Target, staphylococcal complement inhibitor from Staphylococcus aureus: STSLPTSNEYQNEKLANELKSLLDELNVNELATGSLNTYYKRTIKISGQKAMYALKSKDFKKMSEAKYQLQKIYNEIDEALKSKY

Starting antibody Fv: VH: EVQLVQSGAEVKKPGASVKVSCKASGYTFTKNAMHWVRQAPGQGLEWIGGILLRYGAAKYRQKFQGRVTMTADTSTSTVYMELSSLRSEDTAVYYCARRPLGLGYSYFPRDLDVWGQGTLVTVSS VL: DVQVTQSPSSLSASVGDRVTITCRSSQSVESFYLENALSWYLHKPGKAPQLLIYEVSKRASGVPDRFSGSGSGTDFTLTISSLQPEDFATYYCMQTVGFPYTFGQGTKVEIK

In silico complex, binder last:
Amino acid sequence: STSLPTSNEYQNEKLANELKSLLDELNVNELATGSLNTYYKRTIKISGQKAMYALKSKDFKKMSEAKYQLQKIYNEIDEALKSKY
Amino acid sequence: EVQLVQSGAEVKKPGASVKVSCKASGYTFTKNAMHWVRQAPGQGLEWIGGILLRYGAAKYRQKFQGRVTMTADTSTSTVYMELSSLRSEDTAVYYCARRPLGLGYSYFPRDLDVWGQGTLVTVSS
Amino acid sequence: DVQVTQSPSSLSASVGDRVTITCRSSQSVESFYLENALSWYLHKPGKAPQLLIYEVSKRASGVPDRFSGSGSGTDFTLTISSLQPEDFATYYCMQTVGFPYTFGQGTKVEIK
């Protein structure tokens, strides 16, 4: 109804915002990914699509898994870019 | 208060280079990308390129590739755009604009939310 | 590259008029990473551009509610419900689907 969000609804919205924030950072990291091999470009693309699907579904489990996987990919890219720049 | 302050107007001859600075204050410099956008007289806005400040990595629109270099100095929170081999059609107002990196906040814009005041670069013989 | 095209290129209007500007992208603005990667800017001579609308329909901080954005996929609209004197400016859409970021050609809104 029109009541305040439940705790679960609040947690879902928070998770969606965190996932959207990670998707945002990967988009910005495309400024740098031209200096990485095609494995990273492909991995970003696949992981981004999965995360986008999870975000649209609003399913807590799918979004949680997507966030975990996207965070791992982001960390891999961060380490590769630090070593290069 | 978040601010981007650019260097002053420049007058250049064809073939020269120009280096425009953009000094940031009021936010964590390295958690952002900085983009450069220009507007030539009678023309619309044109994206030139962007630099990811965490790494210093930059990407440029193809038409500027080879003529533009974007760099950053984290110690002074300043981004630079240098455009070489200037032509009369490079006469424009050049803007820096911030793109903040998202950290899970609602309504945090992905887009260019804070702009410098602009730097007029005039290229004439 | 994603191309965005605005129409009209200019229009004349009076204070109080409803103004509609359209933007069409050559590809969907839903990216692999993000949805709704289209925004609108206002630009007046001598001033920096100002973000008005992000994510197609969300107003930036401080933007009056007479400004609204709508659309999906490839077709988008900026509407000013009742034009005010300070709204005479040039308006641009911009896509952030991927690099290079691209602006529409602009729509100049002039006093009739």

The site is mostly helical. Residues are numbered sequentially along each chain; antibody residues are marked VH or VL, and unmarked ones belong to the target. At the start, VH Arg54 and VH Tyr55 in CDR-H2 meet Asp78, while VH Arg99 in CDR-H3 forms a salt bridge with Asp24. CDR-L1 lies against Leu23, Ile44, Met52 and their neighbors. All structures and binding outcomes here are computed predictions, and none has been measured.

## Candidate 1: three CDR-H2 positions

VH I51W/Y55I/A57Y gives a large predicted loss, so the starting Fv remains the working design. Originally, VH Tyr55 hydrogen-bonds to Asp78 and rests against Leu81 and Tyr85, VH Ala57 sits against Ala32 and Tyr85, and VH Ile51 grazes Leu31. The mutant cannot be placed reliably on the target. Losing the tyrosine's hydroxyl and adding bulky rings nearby are both plausible causes, but their effects cannot be separated.

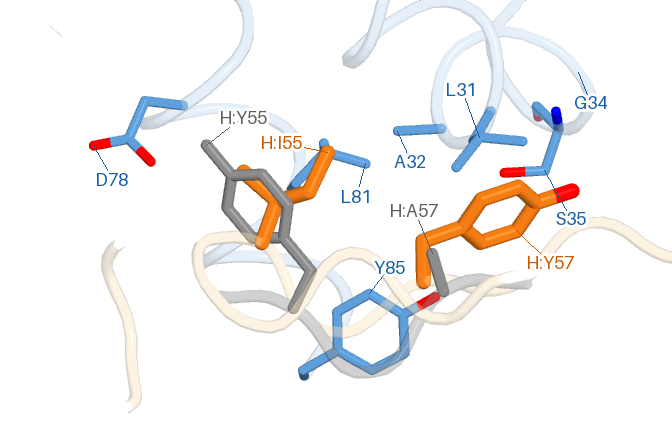
VH Y55I/A57Y near Ala32, Asp78, Leu81 and Tyr85, with old side chains gray, new ones orange and target residues blue. The close-ups each come from a single predicted structure, whose polar contacts are dashed; the text goes by what most predictions agree on, which may be fewer bonds.

## Candidate 2: VH 105

VH Y105S is predicted to improve binding slightly and enters the working design. The tyrosine has no persistent target contact, whereas the serine lightly touches Asn17, Glu18 and Ser21. A smaller side chain may let the loop approach this polar stretch of helix. Elsewhere, VL Tyr33 loses its packing against Leu23.

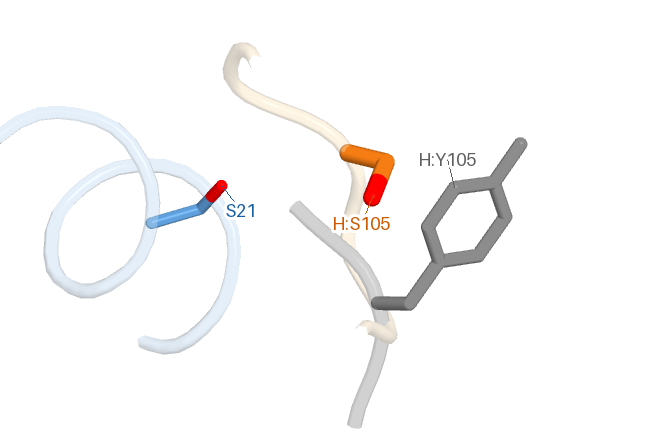
VH Y105S near Ser21, with the old binder overlaid on the new pose.

## Candidate 3: CDR-H3 and CDR-L1

VH L103D/F108Y with VL F32Y leaves predicted binding about the same and is not kept. VH 103 hydrogen-bonds to Ser21 through its backbone with either side chain. The new VL Tyr32 adds a hydrogen bond to Lys45, but VH Tyr108 lacks the phenylalanine's contacts with Ser21 and Asp24, so gains and losses may cancel.

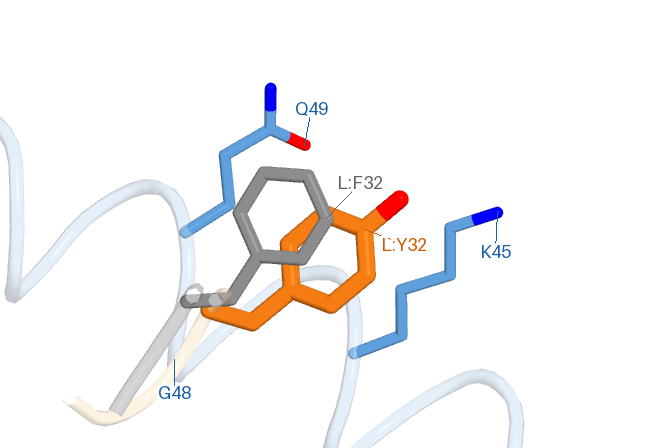
VL F32Y beside Lys45, Gly48 and Gln49.

## Candidate 4: VH 31

VH K31R is computed to be neutral, and the lysine stays. Arginine forms a salt bridge with Glu25 where lysine has no lasting contact. However, the backbones of VH Leu103 and VH Gly104 lose their hydrogen bonds to Ser21, possibly offsetting the new charge pair.

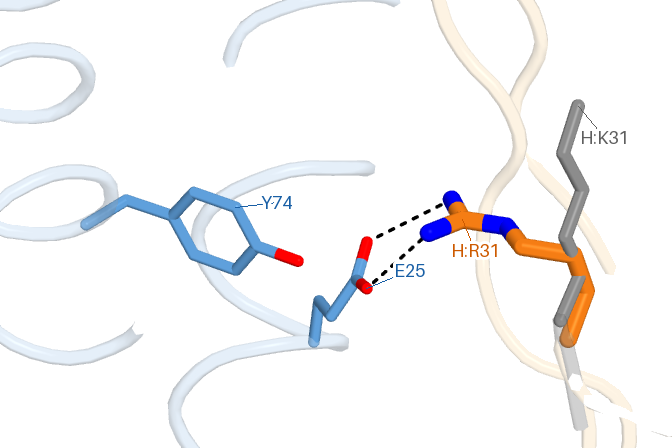
VH K31R with Glu25 and Tyr74.

## Candidate 5: VH 57, VL 34 and VL 100

VH A57V with VL L34I/P100D brings a predicted gain, and all three mutations join the working design. VH Val57 keeps the contact with Tyr85 but not Ala32. VL Ile34 gives up the leucine's packing against Asp24 and Asn27 and only brushes Met52, while VL 100 makes no stable contact before or after.

The benefit may be indirect: VH Leu52 now meets Val28, and VH Ser105 lies against Lys14 and hydrogen-bonds to Asn17 through its backbone. Some other contacts disappear, and no single mutation can take the credit.

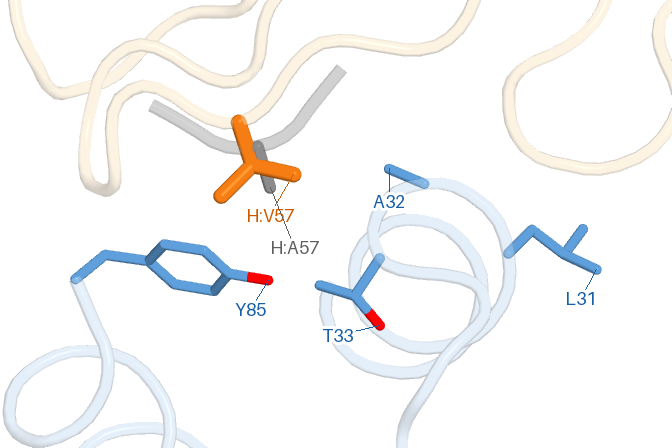
VH A57V among Leu31, Ala32, Thr33 and Tyr85.

## Candidate 6: VH 106

VH S106Q makes no appreciable predicted difference and is dropped. Both side chains merely skim Asn17, so glutamine's extra reach finds no new partner.

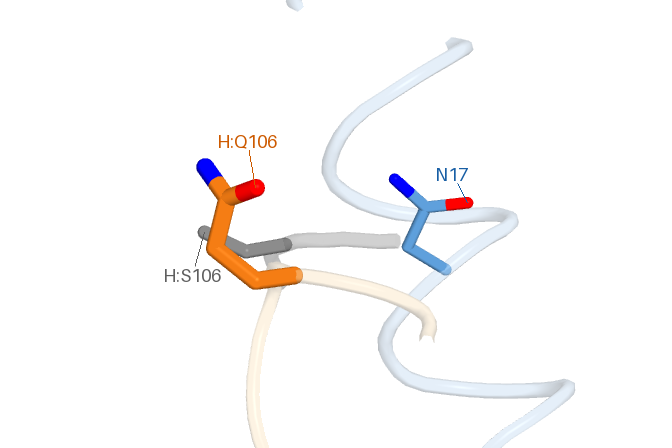
VH S106Q next to Asn17.

## Candidate 7: VH 31 again

VH K31R, now on the updated working design, is again computed to be neutral and is left out. The Glu25 salt bridge reappears, while VH Leu52 loses Val28 and VH Ser105 loses its backbone bond to Asn17. Pairing charges also means stripping water from them, which may limit the benefit.

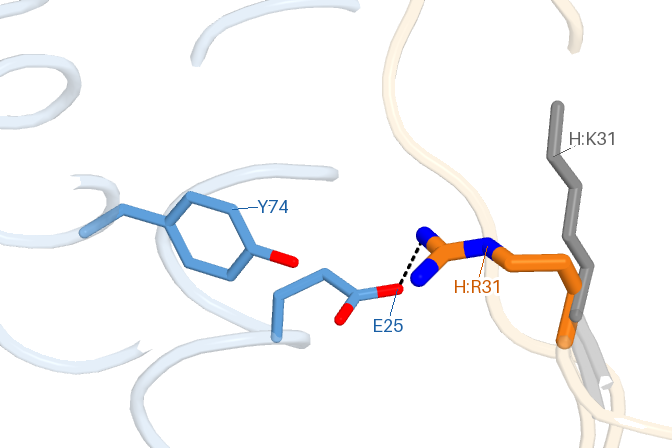
VH K31R in the updated design, near Glu25 and Tyr74.

## Candidate 8: VH 34

With VH M34I, predicted binding is essentially unchanged, and methionine is retained. Neither residue engages the target steadily. Shifts elsewhere, including a new salt bridge from VL Glu35 to Lys20, yield no net advantage.

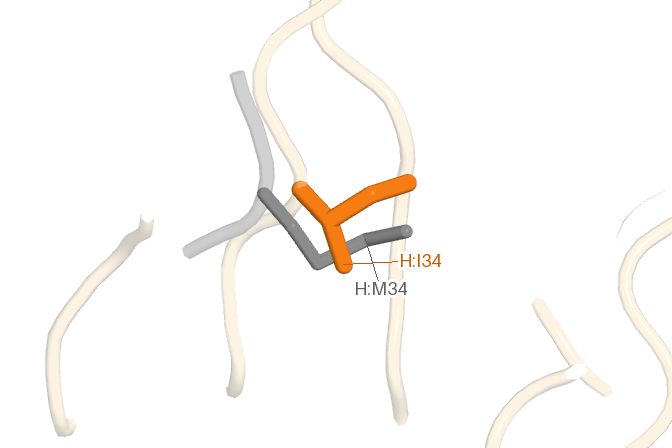
VH M34I, with no target residue close enough to show.

## Candidate 9: VH 54

VH R54L is predicted to impair binding severely and is rejected. Leucine cannot replace the arginine's salt bridge with Asp78, and no dependable bound arrangement emerges. This single mutation suggests that the charge pair anchors CDR-H2, even though the arginine also lies near the positively charged Lys82.

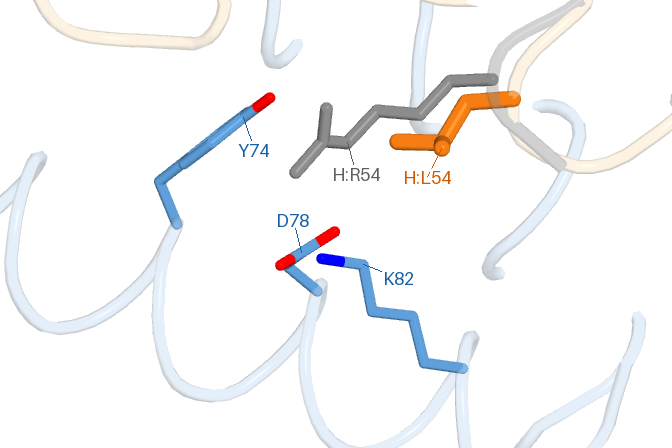
VH R54L with Tyr74, Asp78 and Lys82.

## Candidate 10: VL 98

VL G98N is computed to be unfavorable, so glycine remains. Glycine grazes Asn27, and asparagine adds only a faint touch on Glu30. Meanwhile, VH Gly104 and VH Ser105 lose their backbone bonds to Ser21 and Asn17, respectively. The local contacts do not explain the loss, which may instead reflect the disturbance of CDR-H3.

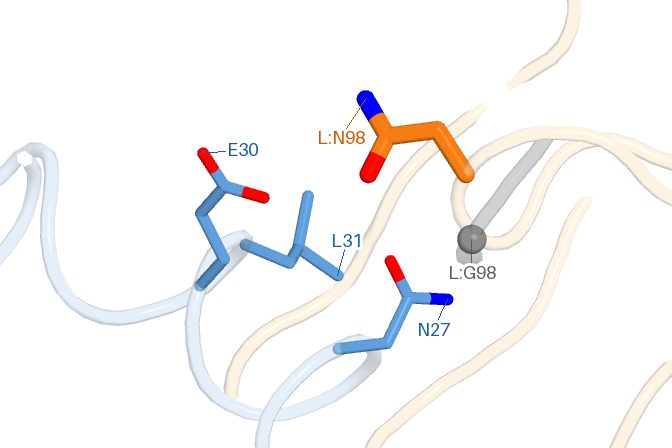
VL G98N near Asn27, Glu30 and Leu31.

## Candidate 11: VL 97

VL V97Y yields a slight predicted gain and is carried forward. Valine has no consistent target contact; tyrosine rests against Leu31 and makes a backbone hydrogen bond to Asn27. The larger ring probably helps by reaching a hydrophobic surface that valine cannot cover.

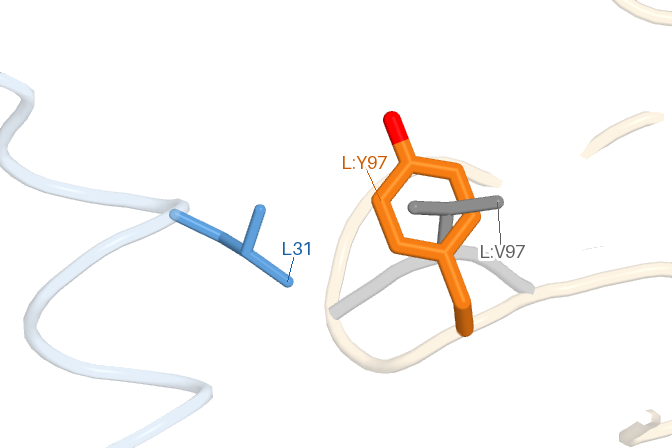
VL V97Y beside Leu31.

## Candidate 12: VH 59, VH 107 and VL 32

VH K59L/Y107Q with VL F32M produces a predicted loss and is set aside. At VH 59, a hydrogen bond to the Leu31 backbone gives way to nonpolar packing. VH 107 loses its light touch on Asn17, and of the glancing contacts at VL 32, only Met52 survives. CDR-H2 also rearranges, with VH Leu52 leaving Asn29 and Ala32, and VH Tyr55 leaving Tyr85. Any of the mutations could be responsible.

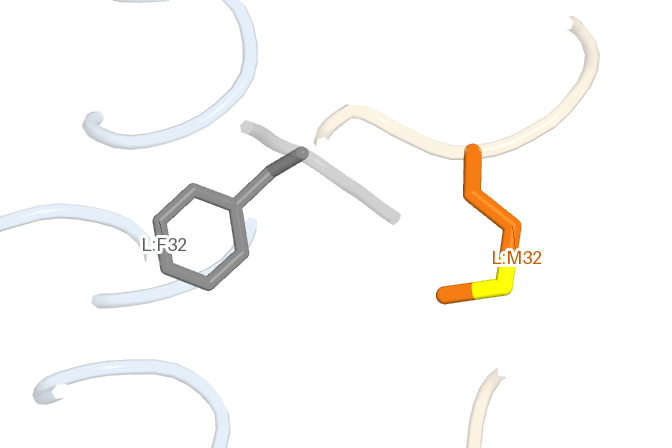
VL F32M, with the old binder overlaid on the new pose and no target residue near enough to draw.

## Candidate 13: VH 57

VH V57F is computed to be probably unfavorable, and valine is kept. Phenylalanine retains Thr33 and Tyr85 and adds Ala32, but VH Leu52 loses its packing against Val28, Asn29 and Ala32. The ring may be making room for itself at its neighbor's expense.

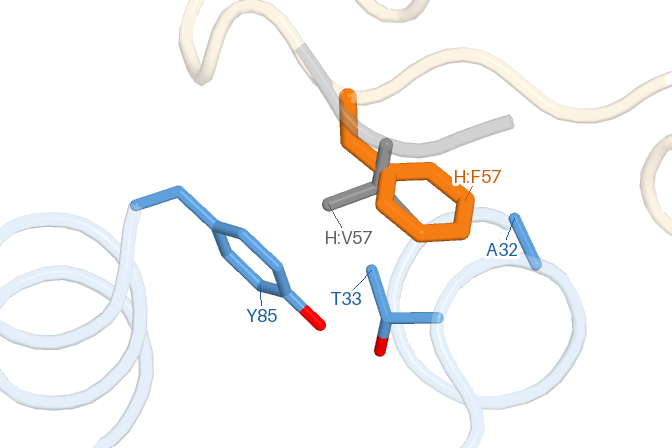
VH V57F against Ala32, Thr33 and Tyr85.

## Candidate 14: CDR-H3 and CDR-L3

VH S106Q/R110K with VL G98I has little predicted effect and is not adopted. VH Lys110 still touches Asp24 but lacks the arginine's salt bridge, and VH Gln106 remains peripheral. VL Ile98 packs against Asn27 and Val28, which glycine only brushes, and this may compensate. Glycine is evidently not essential at VL 98, at least in this combination.

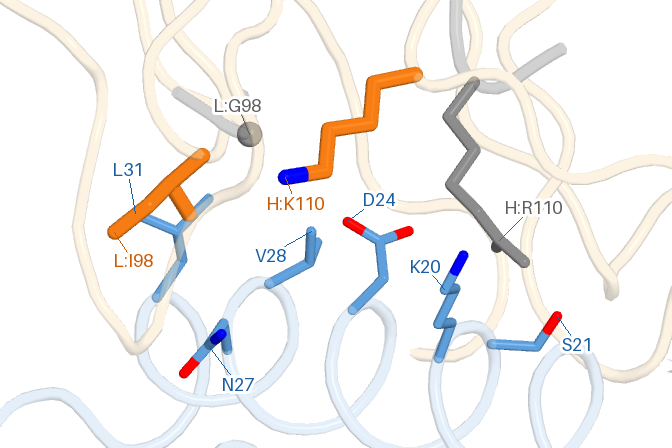
VH R110K and VL G98I with Ser21, Asp24, Asn27 and Val28.

## Candidate 15: VH 105 again

The reversion VH S105Y leaves predicted binding about level, so serine stays. Tyrosine gives up the contacts with Lys14, Asn17 and Glu18, while VH Phe108 gains packing against Lys20, Ser21 and Asp24. The loop seems to have another way to sit, making serine's earlier small advantage dependent on context.

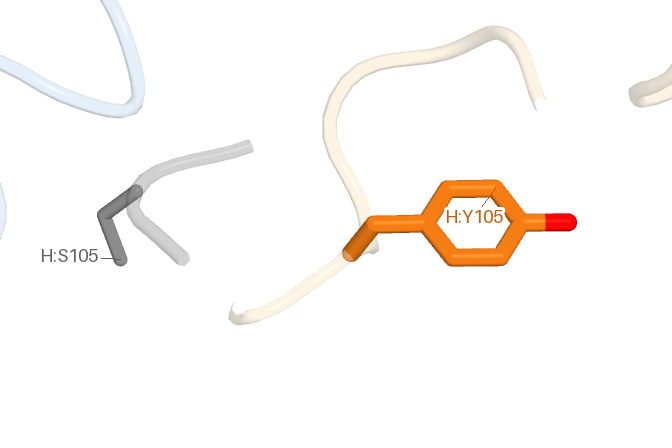
VH S105Y, with the old binder superimposed on the new pose and no target residue within drawing range.

## Candidate 16: CDR-H3 glycines and VL 31

VH G102Q/G104N with VL S31Q is predicted to impair binding, and the working design stands. VH Gln102 keeps the backbone bond to Glu25 and adds one to Ser21, while VL Gln31 just reaches Met52. VH Asn104 trades the glycine's backbone bonds with Glu18 and Ser21 for a hydrogen bond to Gln71. Glycine may let this loop lie close to the helix, but CDR-H2 packing also changes, and the mutations are not tested separately.

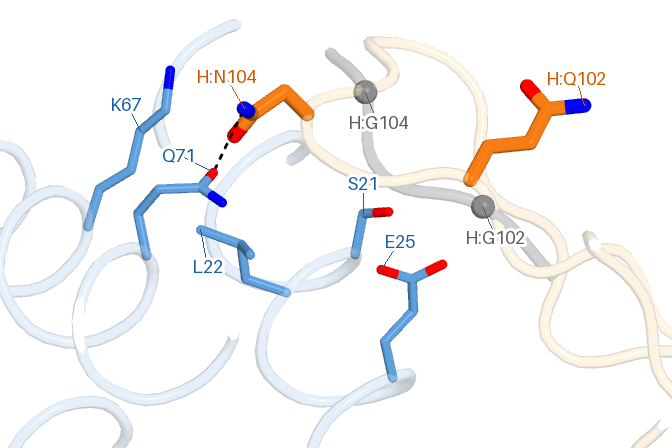
VH G102Q/G104N near Ser21, Leu22, Glu25 and Gln71.

## The resulting design

The best design is candidate 11, carrying VH A57V/Y105S and VL L34I/V97Y/P100D. It shows a large predicted gain over the start, with moderate confidence in the modelled interface.

Final sequence: VH: EVQLVQSGAEVKKPGASVKVSCKASGYTFTKNAMHWVRQAPGQGLEWIGGILLRYGVAKYRQKFQGRVTMTADTSTSTVYMELSSLRSEDTAVYYCARRPLGLGSSYFPRDLDVWGQGTLVTVSS VL: DVQVTQSPSSLSASVGDRVTITCRSSQSVESFYIENALSWYLHKPGKAPQLLIYEVSKRASGVPDRFSGSGSGTDFTLTISSLQPEDFATYYCMQTYGFDYTFGQGTKVEIK

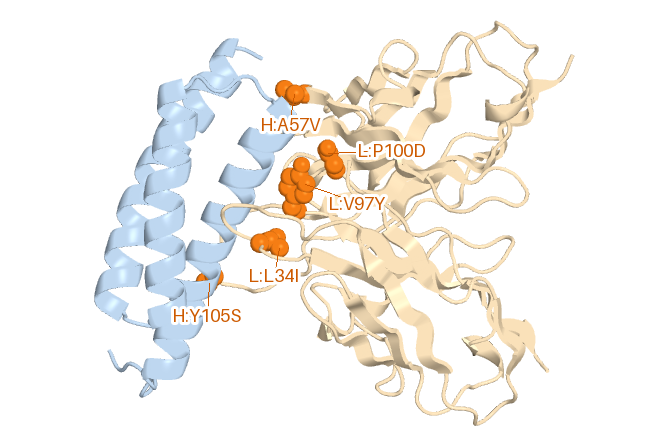
The final complex, with the target pale blue, the binder pale orange and side chains that differ from the start as orange spheres.

## What the target wants

Around Asp78, the predictions favor a positive partner, with arginine at VH 54 the best-supported choice. Beside it, VH Tyr55 offers a hydroxyl to Asp78 and a ring to Leu81 and Tyr85. Modest aliphatic residues suit the adjoining surface: VH Leu52 on Val28, Asn29 and Ala32, and VH Val57 on Thr33 and Tyr85.

Along Lys14 to Val28, the favored design pairs VH Arg99 and VH Arg110 with Asp24 and packs VH Leu101 and VH Leu103 against the helix. Small residues at VH 102, 104 and 105 supply backbone hydrogen bonds, although tyrosine is tolerated at VH 105. Tyrosine at VL 97, against Leu31, adds a slight predicted benefit.

The predictions argue against leucine at VH 54, asparagine at VL 98 and probably an aromatic ring at VH 57. Replacing VH Tyr55, VH Lys59 or the glycines at VH 102 and 104 also looks risky, though that evidence comes only from combined mutations. An added contact, such as the salt bridge to Glu25, need not bring a predicted gain when others are lost along the way.